Designing an antibody against archaeal translation initiation factor 1A: a review of the trials

The target is translation initiation factor 1A from Archaea, a small protein that helps start protein synthesis on the ribosome. The site poses a mixed chemical problem. Greasy and aromatic side chains lie beside a helix rich in polar and basic groups, and flexible-looking loops carry charges and amides around the edge. A binder has to cover the greasy part without leaving the charged and polar groups unanswered. The structures and the rankings below all come from computer prediction, and no experiment has tested them.

Target sequence: MVKKPRVPQQTEFKVRLPNRNENEMFALAIQLMGATQIKAQCEDGKERMCRIKGTMKKKVWIRAGDVLIIRLWDWQKDRADIIWRYFGTQSEHLKRNGYLNNLPV
Starting antibody, heavy chain (HC) and light chain (LC): VH: QVQLQQSGPELVKPGASVKMSCKASGYTFTSYNMGWVKQRTGQGLEWIGEISPEEGFTYYNEKFKDKATLTADKSSNTAYMQLSSLTSEDSAVYFCARAARGKAYLLEYWGQGTTVTVSS VL: DIELTQSPASLSASVGETVTITCRASGNVNNRLAWYQQKQGKSPQLLVYKASNLADGVPSRFSGSGSGTQYSLKINSLQPEDFGSYYCQHTFSSYPPTFGGGTKLEIK

Structure prediction before any mutation:
């Protein structure tokens, strides 16, 4: 069986940054808290329980140590939704280039 | 030593696109991100985005994500920015600038700027 | 976005005077603040990074200070080559970098 070469995803090259106007920030996944929530260390120094939406659970596998973008809830800023998970190559690039200096990475 | 030579001024019509260049010399091109900054008269400076020439990773200010496209050619040590769907609000001087290694967004060395004029 | 408010917008001073330019951030930028000088008709040049570190080749008469949301650039003993515009920039990694509106320094 011939193994096909891995083709990079186009989204792997355009690196999404948090949008402050949408109350987004970087976060580090610390611990899975059941099927729908992740405890995360957030860029502002706070820990938060962050919701994994159903559509994201089907498409994205999140593990402790993953770098995320979270979006704070409008009505409850101590909670957030996870809206993005970086691939390993992207998160290493972000770390190397000083984008993650406010996280314990 | 470090030099960033930008392409010449552009006079363009609304709705068109323009692609400008930034040729680097005096350093290892692939070792530093290249940033892009917009300066309109009386409006100050706006960060557009950055590109990592080694990996091809791009970072955009959300304001410009549908306006600007950043690319780089490692063989010619040249970074490019394309602006699409031009309007009068895009008339400005555009700078390329080499970012500091390991210090996101800090712009150490600047090109001379490319003036874009969008005539109505 | 973090908004940077510079003051004053313009300023005239004589050679030999000491001037101070301020930059107020709408949120804590944790000393991730840079200063640039732009002489008329030219590109910006980096003066200060991380609030107080002088970039290479910058004369010691320039100094940066501040923390949190309040930052200053001080120019001791102004020289004729110091006139131009000065911009602060935050470099906080979680936000797109933004620039202050600028301070135009004119030498009398």
């Amino acid at each position: 069986m011939v193994k096909k070469p891995r083709v990079p995803q186009q989204t792997e090259f355009k690196v999404r940054l948090p949008n402050r106007n949408e109350n987004e920030m970087f976060a580090l996944a610390i611990q899975l808290m059941g099927a729908t929530q992740i405890k995360a260390q957030c860029e502002d120094g706070k820990e938060r329980m962050c919701r994994i939406k159903g559509t994201m659970k089907k498409k994205v596998w999140i593990r402790a140590g993953d770098v995320l973008i979270i979006r704070l809830w409008d009505w409850q800023k101590d909670r957030a939704d996870i809206i993005w998970r970086y691939f390993g190559t992207q998160s290493e690039h972000l770390k190397r280039n000083g984008y993650l200096n406010n996280l314990p990475v | 030593q470090v030099q960033l030579q930008q392409s010449g001024p552009e006079l363009v019509k609304p709705g068109a696109s323009v692609k400008m260049s930034c040729k680097a010399s005096g350093y290892t091109f692939t070792s530093y991100n290249m940033g892009w900054v917009k300066q309109r008269t009386g409006q100050g400076l706006e960060w557009i985005g950055e590109i990592s020439p080694e990996e091809g990773f791009t970072y955009y200010n959300e304001k410009f994500k549908d306006k600007a496209t950043l690319t780089a050619d490692k063989s010619s040590n040249t970074a490019y920015m394309q602006l699409s769907s031009l309007t009068s609000e895009d008339s400005a001087v555009y700078f390329c600038a080499r970012a500091a290694r390991g210090k996101a967004y800090l712009l150490e060395y600047w090109g001379q700027g490319t003036t874009v004029t969008v005539s109505s | 976005d973090i908004e940077l408010t510079q003051s004053p917008a313009s300023l005239s001073a004589s050679v030999g005077e000491t001037v101070t330019i301020t930059c107020r951030a709408s949120g804590n930028v944790n000393n991730r603040l840079a200063w640039y000088q732009q002489k008329q008709g030219k590109s910006p040049q980096l003066l200060v990074y991380k609030a107080s570190n002088l970039a290479d080749g910058v004369p010691s008469r320039f100094s940066g200070s501040g923390s949190g949301t309040q930052y200053s650039l001080k120019i001791n003993s102004l020289q004729p080559e110091d006139f131009g515009s000065y911009y602060c920039q935050h470099t906080f990694s979680s936000y797109p970098p933004t620039f202050g509106g600028g301070t135009k320094l004119e030498i009398k």

Residues are numbered straight along each chain as shown, not by an antibody scheme. On the target, the helix offers T89, Q90, H93, L94, R96 and N97. Loops supply F13, V15, L17, R20, E43, Y99, N101 and N102. In the starting model, HC CDR2 covered the greasy loop and the helix, HC CDR3 lay along N97 to Y99, and LC CDR3 reached R20, E43 and N102. Each trial below was compared with the working design, meaning the best design up to that point.

Trial 1. Against the working design, LC S93→Y + LC Y95→Q was predicted to leave the binder essentially unchanged, so neither mutation was carried forward. Both residues sit in LC CDR3. S93 had hydrogen-bonded to the backbone of target Y99; Y93 lay against E43 and N102 instead. At 95, both the old tyrosine and the new glutamine rested on R20. One set of modest contacts seems to have replaced another, though the pair cannot show what each mutation did alone.

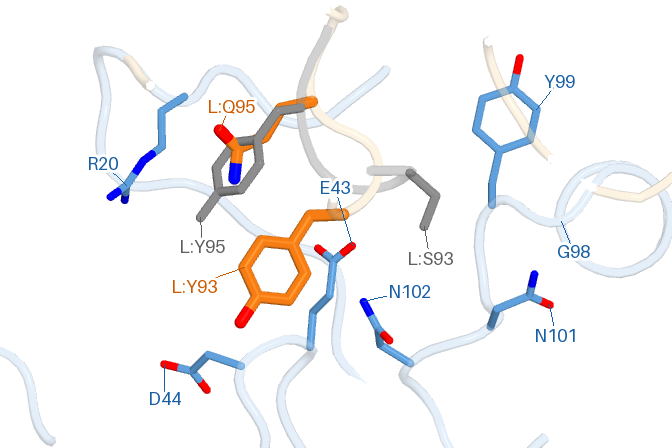
LC S93→Y and Y95→Q near target R20, E43, Y99 and N102, with old side chains in gray, new ones in orange and the target in blue. In every panel, a dashed line is a polar contact in that particular model; a bond that most other predictions lack is treated as absent in the text.

Trial 2. HC G102→V, with the working design as reference: predicted worse, and set aside. G102 is in HC CDR3, where it made only light contact with R96, N97 and G98 of the target. V102 kept those light contacts and added one with N101, so the contact pattern does not explain the loss. One inference is that a greasy side chain gains little beside such polar neighbors.

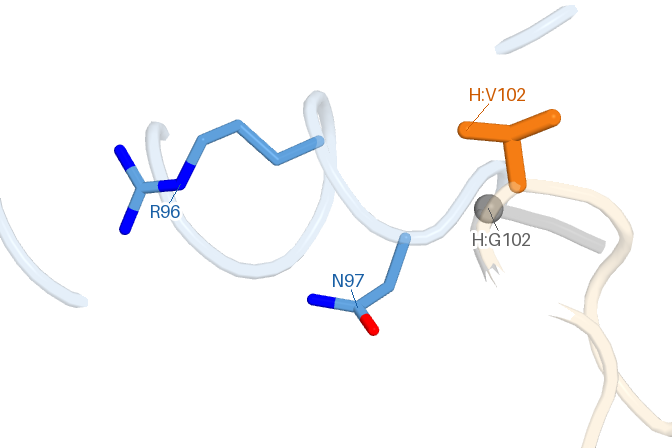
HC G102→V beside target R96 and N97.

Trial 3. The binder was changed at the same place by HC G102→N. What followed for predicted binding was no net effect, and the working design stayed as it was. N102 had the same light contacts as valine, with R96, N97, G98 and N101. Asparagine is polar, which may be why it was tolerated here, but it formed no clear new bond that would have made it an improvement.

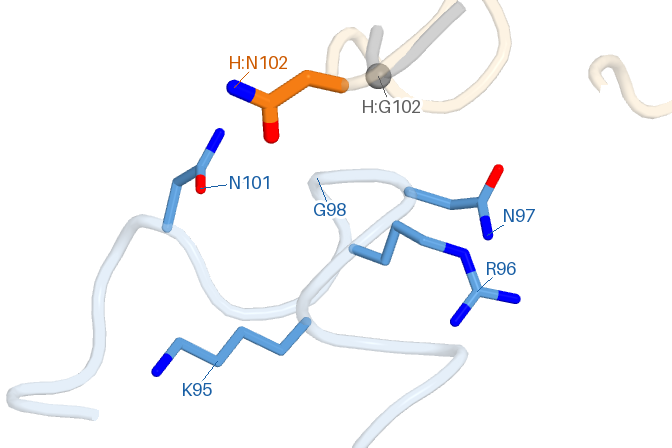
HC G102→N beside target K95, R96, N97, G98 and N101.

Trial 4. Against the working design, HC F57→L + LC S94→V was predicted to leave a far poorer binder, and both mutations were dropped. In HC CDR2, F57 had nestled among target E12, F13, V15, T89, Q90 and H93. In LC CDR3, S94 had hydrogen-bonded to E43 through both its side chain and its backbone. The variant's modelled placement was too uncertain to read new contacts. Leucine lacks the aromatic ring and valine cannot hydrogen-bond through its side chain, so either change could have contributed.

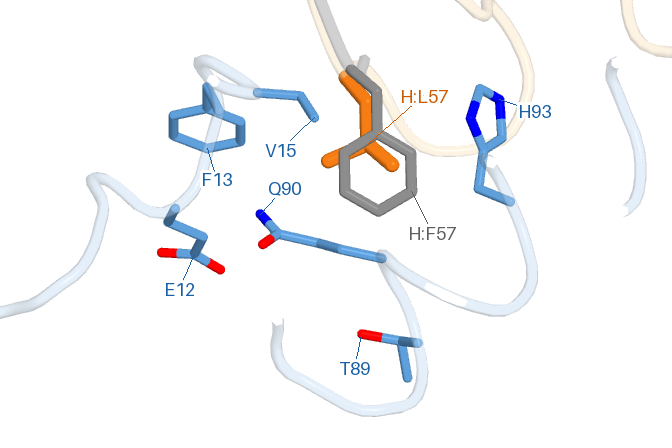
HC F57→L near target E12, F13, V15, T89, Q90 and H93.

Trial 5. HC S52→Y + LC F92→T, with the working design as reference: predicted worse, and not kept. S52, in HC CDR2, only grazed target H93, while F92, in LC CDR3, lay against N102. The prediction did not settle on a reliable arrangement for the variant, so its contacts say nothing about the cause. The two mutations sit on different chains and were never separated, which leaves the blame open.

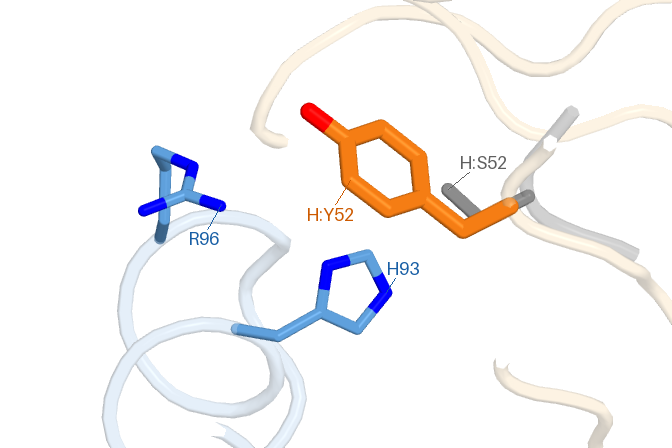
HC S52→Y near target H93 and R96.

Trial 6. The binder was changed by HC S52→R + HC F57→I. What followed for predicted binding was a large impairment, and the working design was retained. S52 had touched H93 lightly; F57 had its broad contact with the greasy loop and the helix. Again the variant's pose could not be trusted. The new arginine brought positive charge near target R96, and isoleucine removed an aromatic ring. Either is a plausible source of trouble, but the trial does not divide the effect.

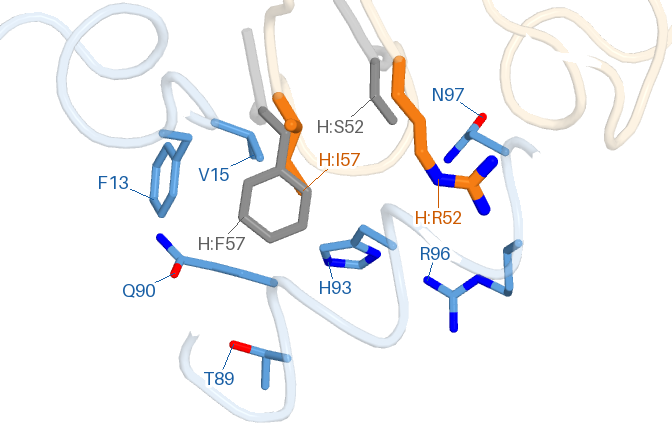
HC S52→R and F57→I near target F13, V15, T89, Q90, H93, R96 and N97.

Trial 7. Against the working design, LC Y95→G was predicted to leave a better binder, and the mutation was carried forward. Y95 had lain on target R20 from LC CDR3. G95 gave up that contact and only brushed P18. Next to it, the S94 side chain gained a hydrogen bond to the backbone of E24. The likely reason is size: without the bulky ring, the loop may have had room to settle closer to the target.

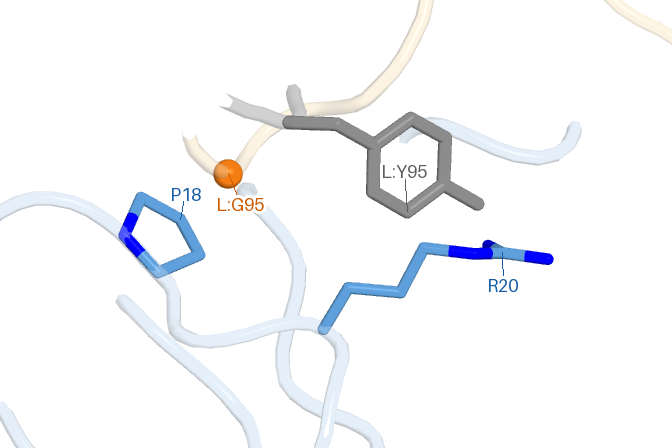
LC Y95→G near target P18 and R20.

Trial 8. HC F57→K + HC Y59→W, with the new working design as reference: predicted far worse, and rejected. Both positions are in HC CDR2. F57 rested against F13, V15, T89, Q90 and H93; Y59 covered V15, L17, H93, L94 and Y99 and hydrogen-bonded to H93. No dependable pose emerged for the variant. Lysine puts a charge where a ring had met greasy target residues, a poor exchange on general grounds, though the tryptophan may also have contributed.

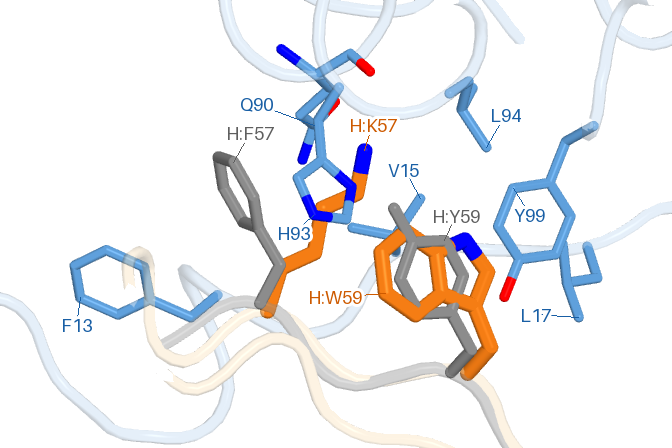
HC F57→K and Y59→W, with the variant laid onto the earlier design's pose, near target F13, V15, L17, Q90, H93, L94 and Y99.

Trial 9. The binder was changed by HC F57→G alone. What followed for predicted binding was a large impairment, so F57 stayed. This time the pose was readable. G57 kept only faint contact with F13 and V15, losing T89, Q90 and H93. Some bonds appeared elsewhere: HC N33 to N97, and the HC T58 side chain to the backbone of F13. They did not make up the difference. With a single mutation, the inference is direct: the phenylalanine side chain itself matters.

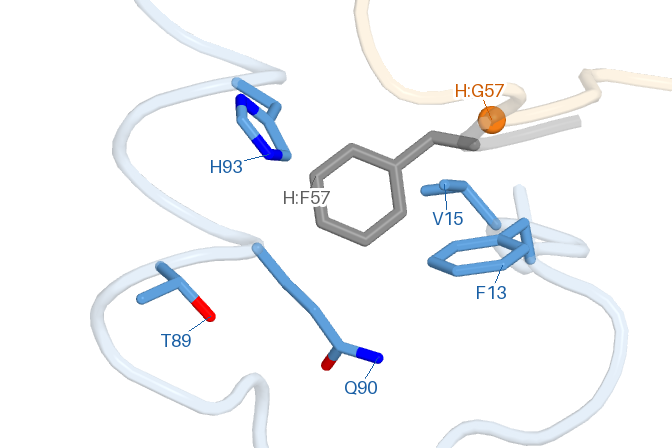
HC F57→G near target F13, V15, T89, Q90 and H93.

Trial 10. Against the working design, HC N33→S was predicted to leave the binder about as good as before, and it was not adopted. N33, in HC CDR1, had made slight contact with H93, N97 and Y99; the shorter S33 reached only N97. Elsewhere, HC E55 came up against H93, while LC S94 lost its bond to the backbone of E24. Little was at stake in the original contacts, which may be why shortening the side chain cost so little.

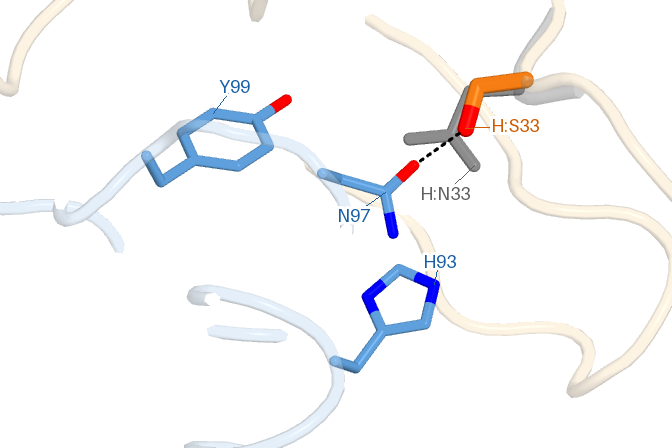
HC N33→S near target H93, N97 and Y99.

Trial 11. HC N33→L, with the working design as reference: predicted equivalent, and not kept. L33 pressed more firmly on N97 and Y99 than asparagine had. HC E55 again met H93, and LC F92 rested on N102. More contact did not bring a better rank. Leucine cannot hydrogen-bond through its side chain, so it may have filled space without answering the polar groups around it.

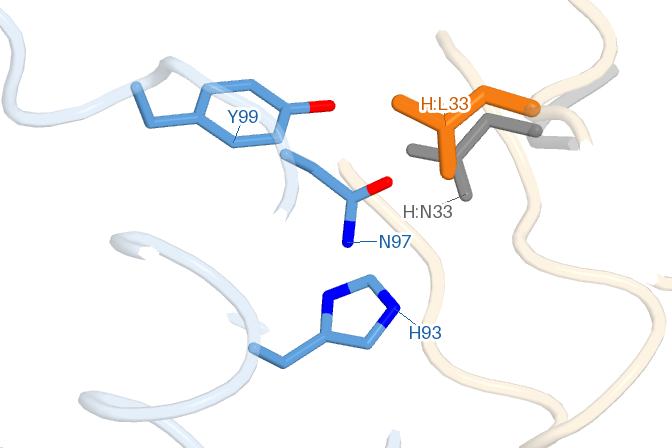
HC N33→L near target H93, N97 and Y99.

Trial 12. The binder was changed by HC N33→Q + LC S93→G. What followed for predicted binding was enhancement, and both mutations joined the working design. Q33 lay on N97 and hydrogen-bonded to Y99. S93 had no steady target contact by this stage; G93 lightly met F26, E43, Y99 and N102. HC E55 also touched H93, but it had done so with serine and leucine at 33 without any gain. The longer polar side chain is one plausible cause and the smaller LC residue another; the credit remains shared.

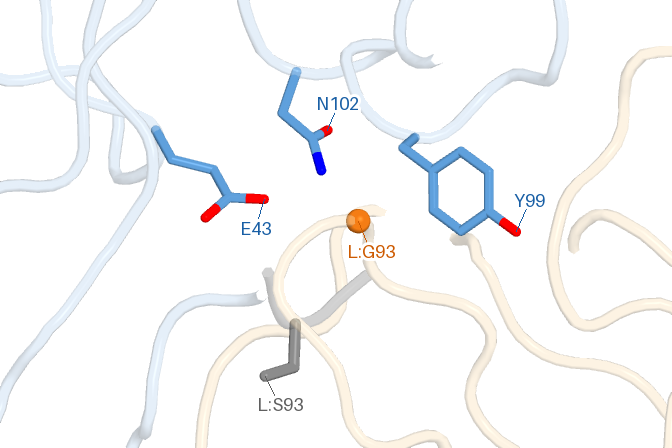
LC S93→G near target E43, Y99 and N102, with the old binder laid onto the new pose.

Trial 13. Against the working design, HC E55→M + LC G95→Y was predicted to leave a poorer binder, and neither was carried forward. E55, in HC CDR2, had paired its negative charge with R96 and lain against H93; M55 moved to F13. Y95 hydrogen-bonded to R20 and to the backbone of E24, yet these gains did not rescue the variant. Methionine has no charge to offer R96, a likely cost, but restoring tyrosine at 95 may have hurt too.

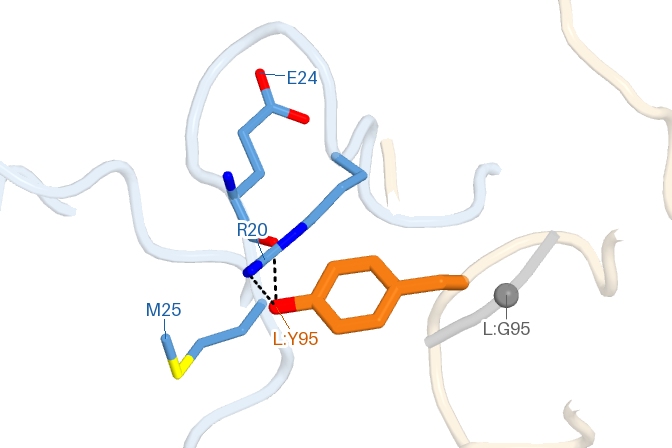
LC G95→Y near target R20, E24 and M25.

Trial 14. HC S52→N + HC F57→I, with the working design as reference: predicted far worse, and discarded. N52 preserved the hydrogen bond and contact that S52 had with H93. I57 kept H93 but lost F13, V15 and Q90. That contrast points toward position 57, where isoleucine supplies no aromatic ring, although the double mutation does not prove it. A new hydrogen bond from HC T58 to the backbone of F13 was not enough to compensate.

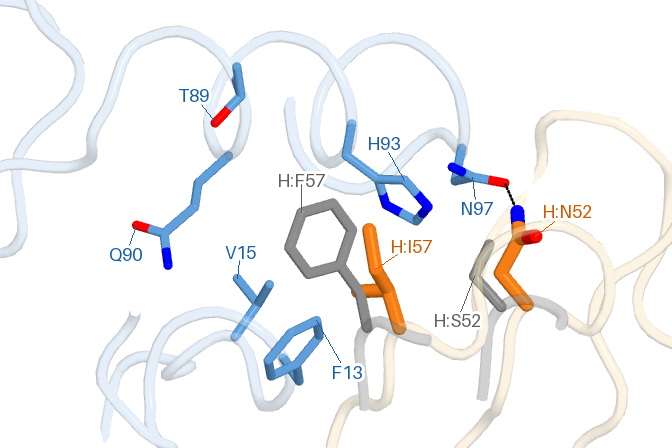
HC S52→N and F57→I near target F13, V15, T89, Q90, H93 and N97.

Trial 15. The binder was changed by HC Y59→I. What followed for predicted binding was no net effect, and Y59 remained. I59 still covered V15, L17 and Y99, but lost L94 and both the contact and the hydrogen bond to H93. Bonds from HC Q33 to Y99 and from HC S52 to H93 disappeared as well. The contacts alone would suggest a loss. Perhaps the greasy contact that isoleucine retained offset it.

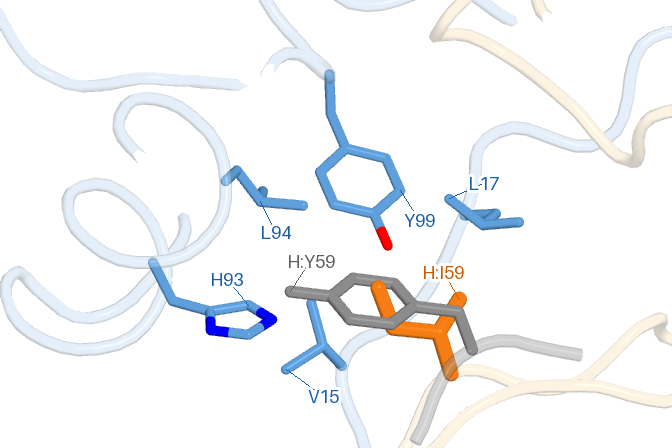
HC Y59→I near target V15, L17, H93, L94 and Y99.

Trial 16. Against the working design, HC G102→Y + HC A104→L was predicted to leave a far poorer binder, and both were dropped. In HC CDR3, G102 made light contact with R96, N97 and G98. A104 shared backbone hydrogen bonding with N97 and sat against Y99. The variant had no reliable pose. Two much larger side chains in this close stretch may have crowded it, but their separate effects are unknown.

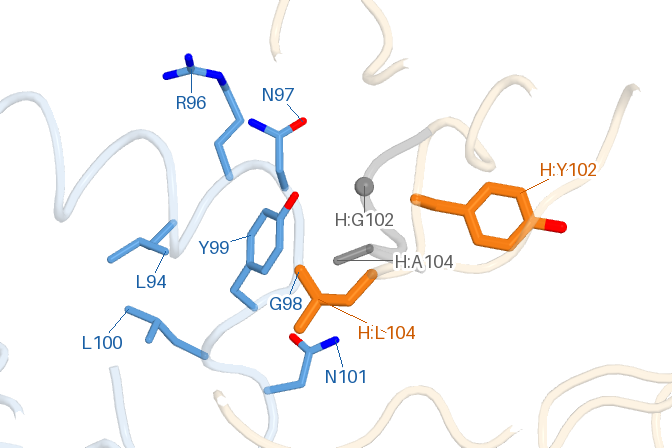
HC G102→Y and A104→L, with the variant laid onto the earlier design's pose, near target L94, R96, N97, G98, Y99, L100 and N101.

Trial 17. LC R32→L, with the working design as reference: predicted equivalent, so R32 stayed. R32, in LC CDR1, had only light contact with N101 and N102, and L32 kept just the latter. HC E55 gained a hydrogen bond to H93. Because the arginine was contributing little in this model, its loss may simply have had little to undo.

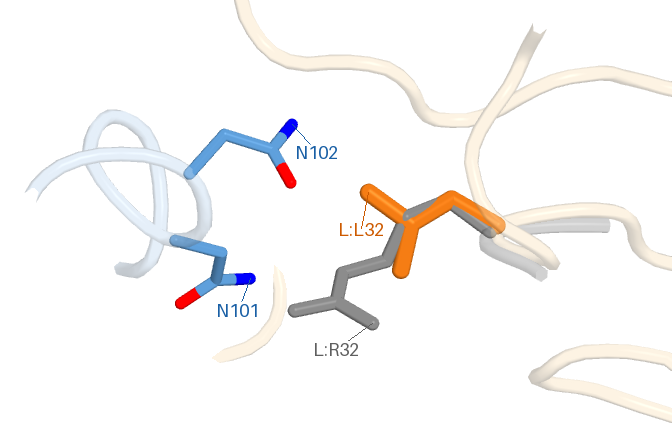
LC R32→L near target N101 and N102.

Trial 18. The binder was changed by LC F92→I. What followed for predicted binding was enhancement, and the mutation was carried forward. F92, in LC CDR3, had rested on R20, E43 and N102; I92 touched the same three only lightly. Meanwhile the backbone of neighboring G93 gained a hydrogen bond to N101. A smaller side chain may have let the loop come closer, an inference that resembles the one for LC Y95→G.

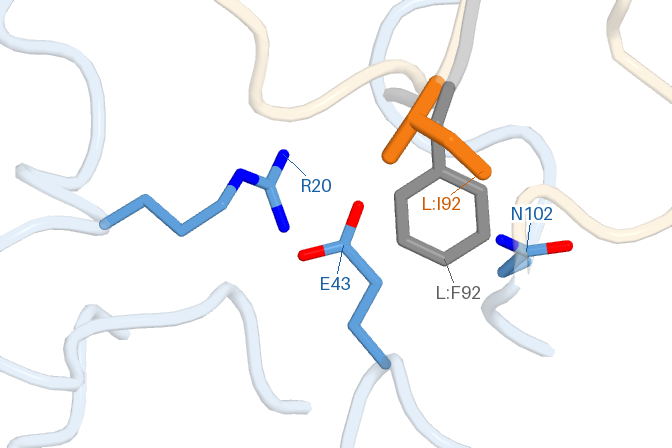
LC F92→I near target R20, E43 and N102.

The last working design is the overall best. It carries HC N33→Q, LC F92→I, LC S93→G and LC Y95→G, and is predicted to bind far better than the starting antibody.

Final antibody, HC and LC: VH: QVQLQQSGPELVKPGASVKMSCKASGYTFTSYQMGWVKQRTGQGLEWIGEISPEEGFTYYNEKFKDKATLTADKSSNTAYMQLSSLTSEDSAVYFCARAARGKAYLLEYWGQGTTVTVSS VL: DIELTQSPASLSASVGETVTITCRASGNVNNRLAWYQQKQGKSPQLLVYKASNLADGVPSRFSGSGSGTQYSLKINSLQPEDFGSYYCQHTIGSGPPTFGGGTKLEIK

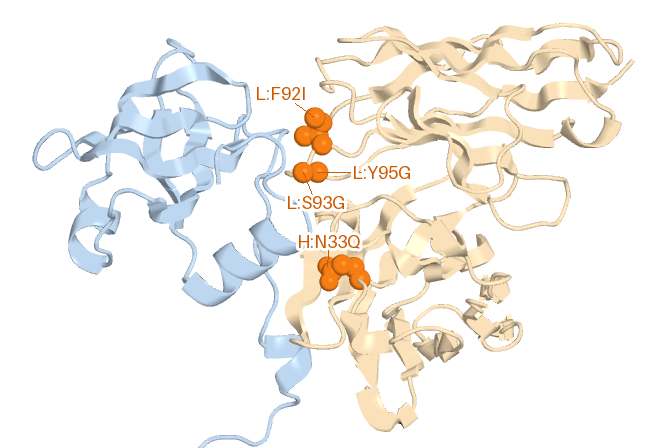
The whole final complex, with the target in pale blue, the binder in pale orange and the side chains that differ from the start as orange spheres.

What this target wants from a binder, as far as the predictions favor anything, is an aromatic anchor at HC 57. Phenylalanine there meets F13, V15, Q90 and H93. Glycine alone was far worse, and leucine, isoleucine and lysine all failed in combinations. Nearby HC Y59 covers V15, L17 and Y99, but isoleucine was tolerated, so a greasy surface may suffice. Tryptophan was tried only alongside a damaging change at 57.

Around that anchor, the predictions favor polar and charged partners. HC E55 pairs with R96 and is worth keeping, although its one replacement came with another mutation. HC 33 accepted serine and leucine without gain; glutamine, which reaches H93 and Y99 in the final model, was part of an improvement. HC S52 bonds to H93, and larger tyrosine or arginine there appeared only in losing pairs. In HC CDR3, the predictions favor keeping 102 small or polar and leaving A104 alone, with the caution that A104 was never tested by itself.

On the light chain, the predictions favor a slim CDR3. Glycine at 95 and isoleucine at 92 each helped alone, and glycine at 93 came with a winning pair. In the final model, the backbones of G93 and G95 bond to N101 and R20, while S94 bonds to R20 and E43. Bulky side chains that merely cover R20 look like a poor trade. LC R32 now bonds to N101 and N102, so its earlier tolerance of leucine may no longer hold and deserves a fresh test.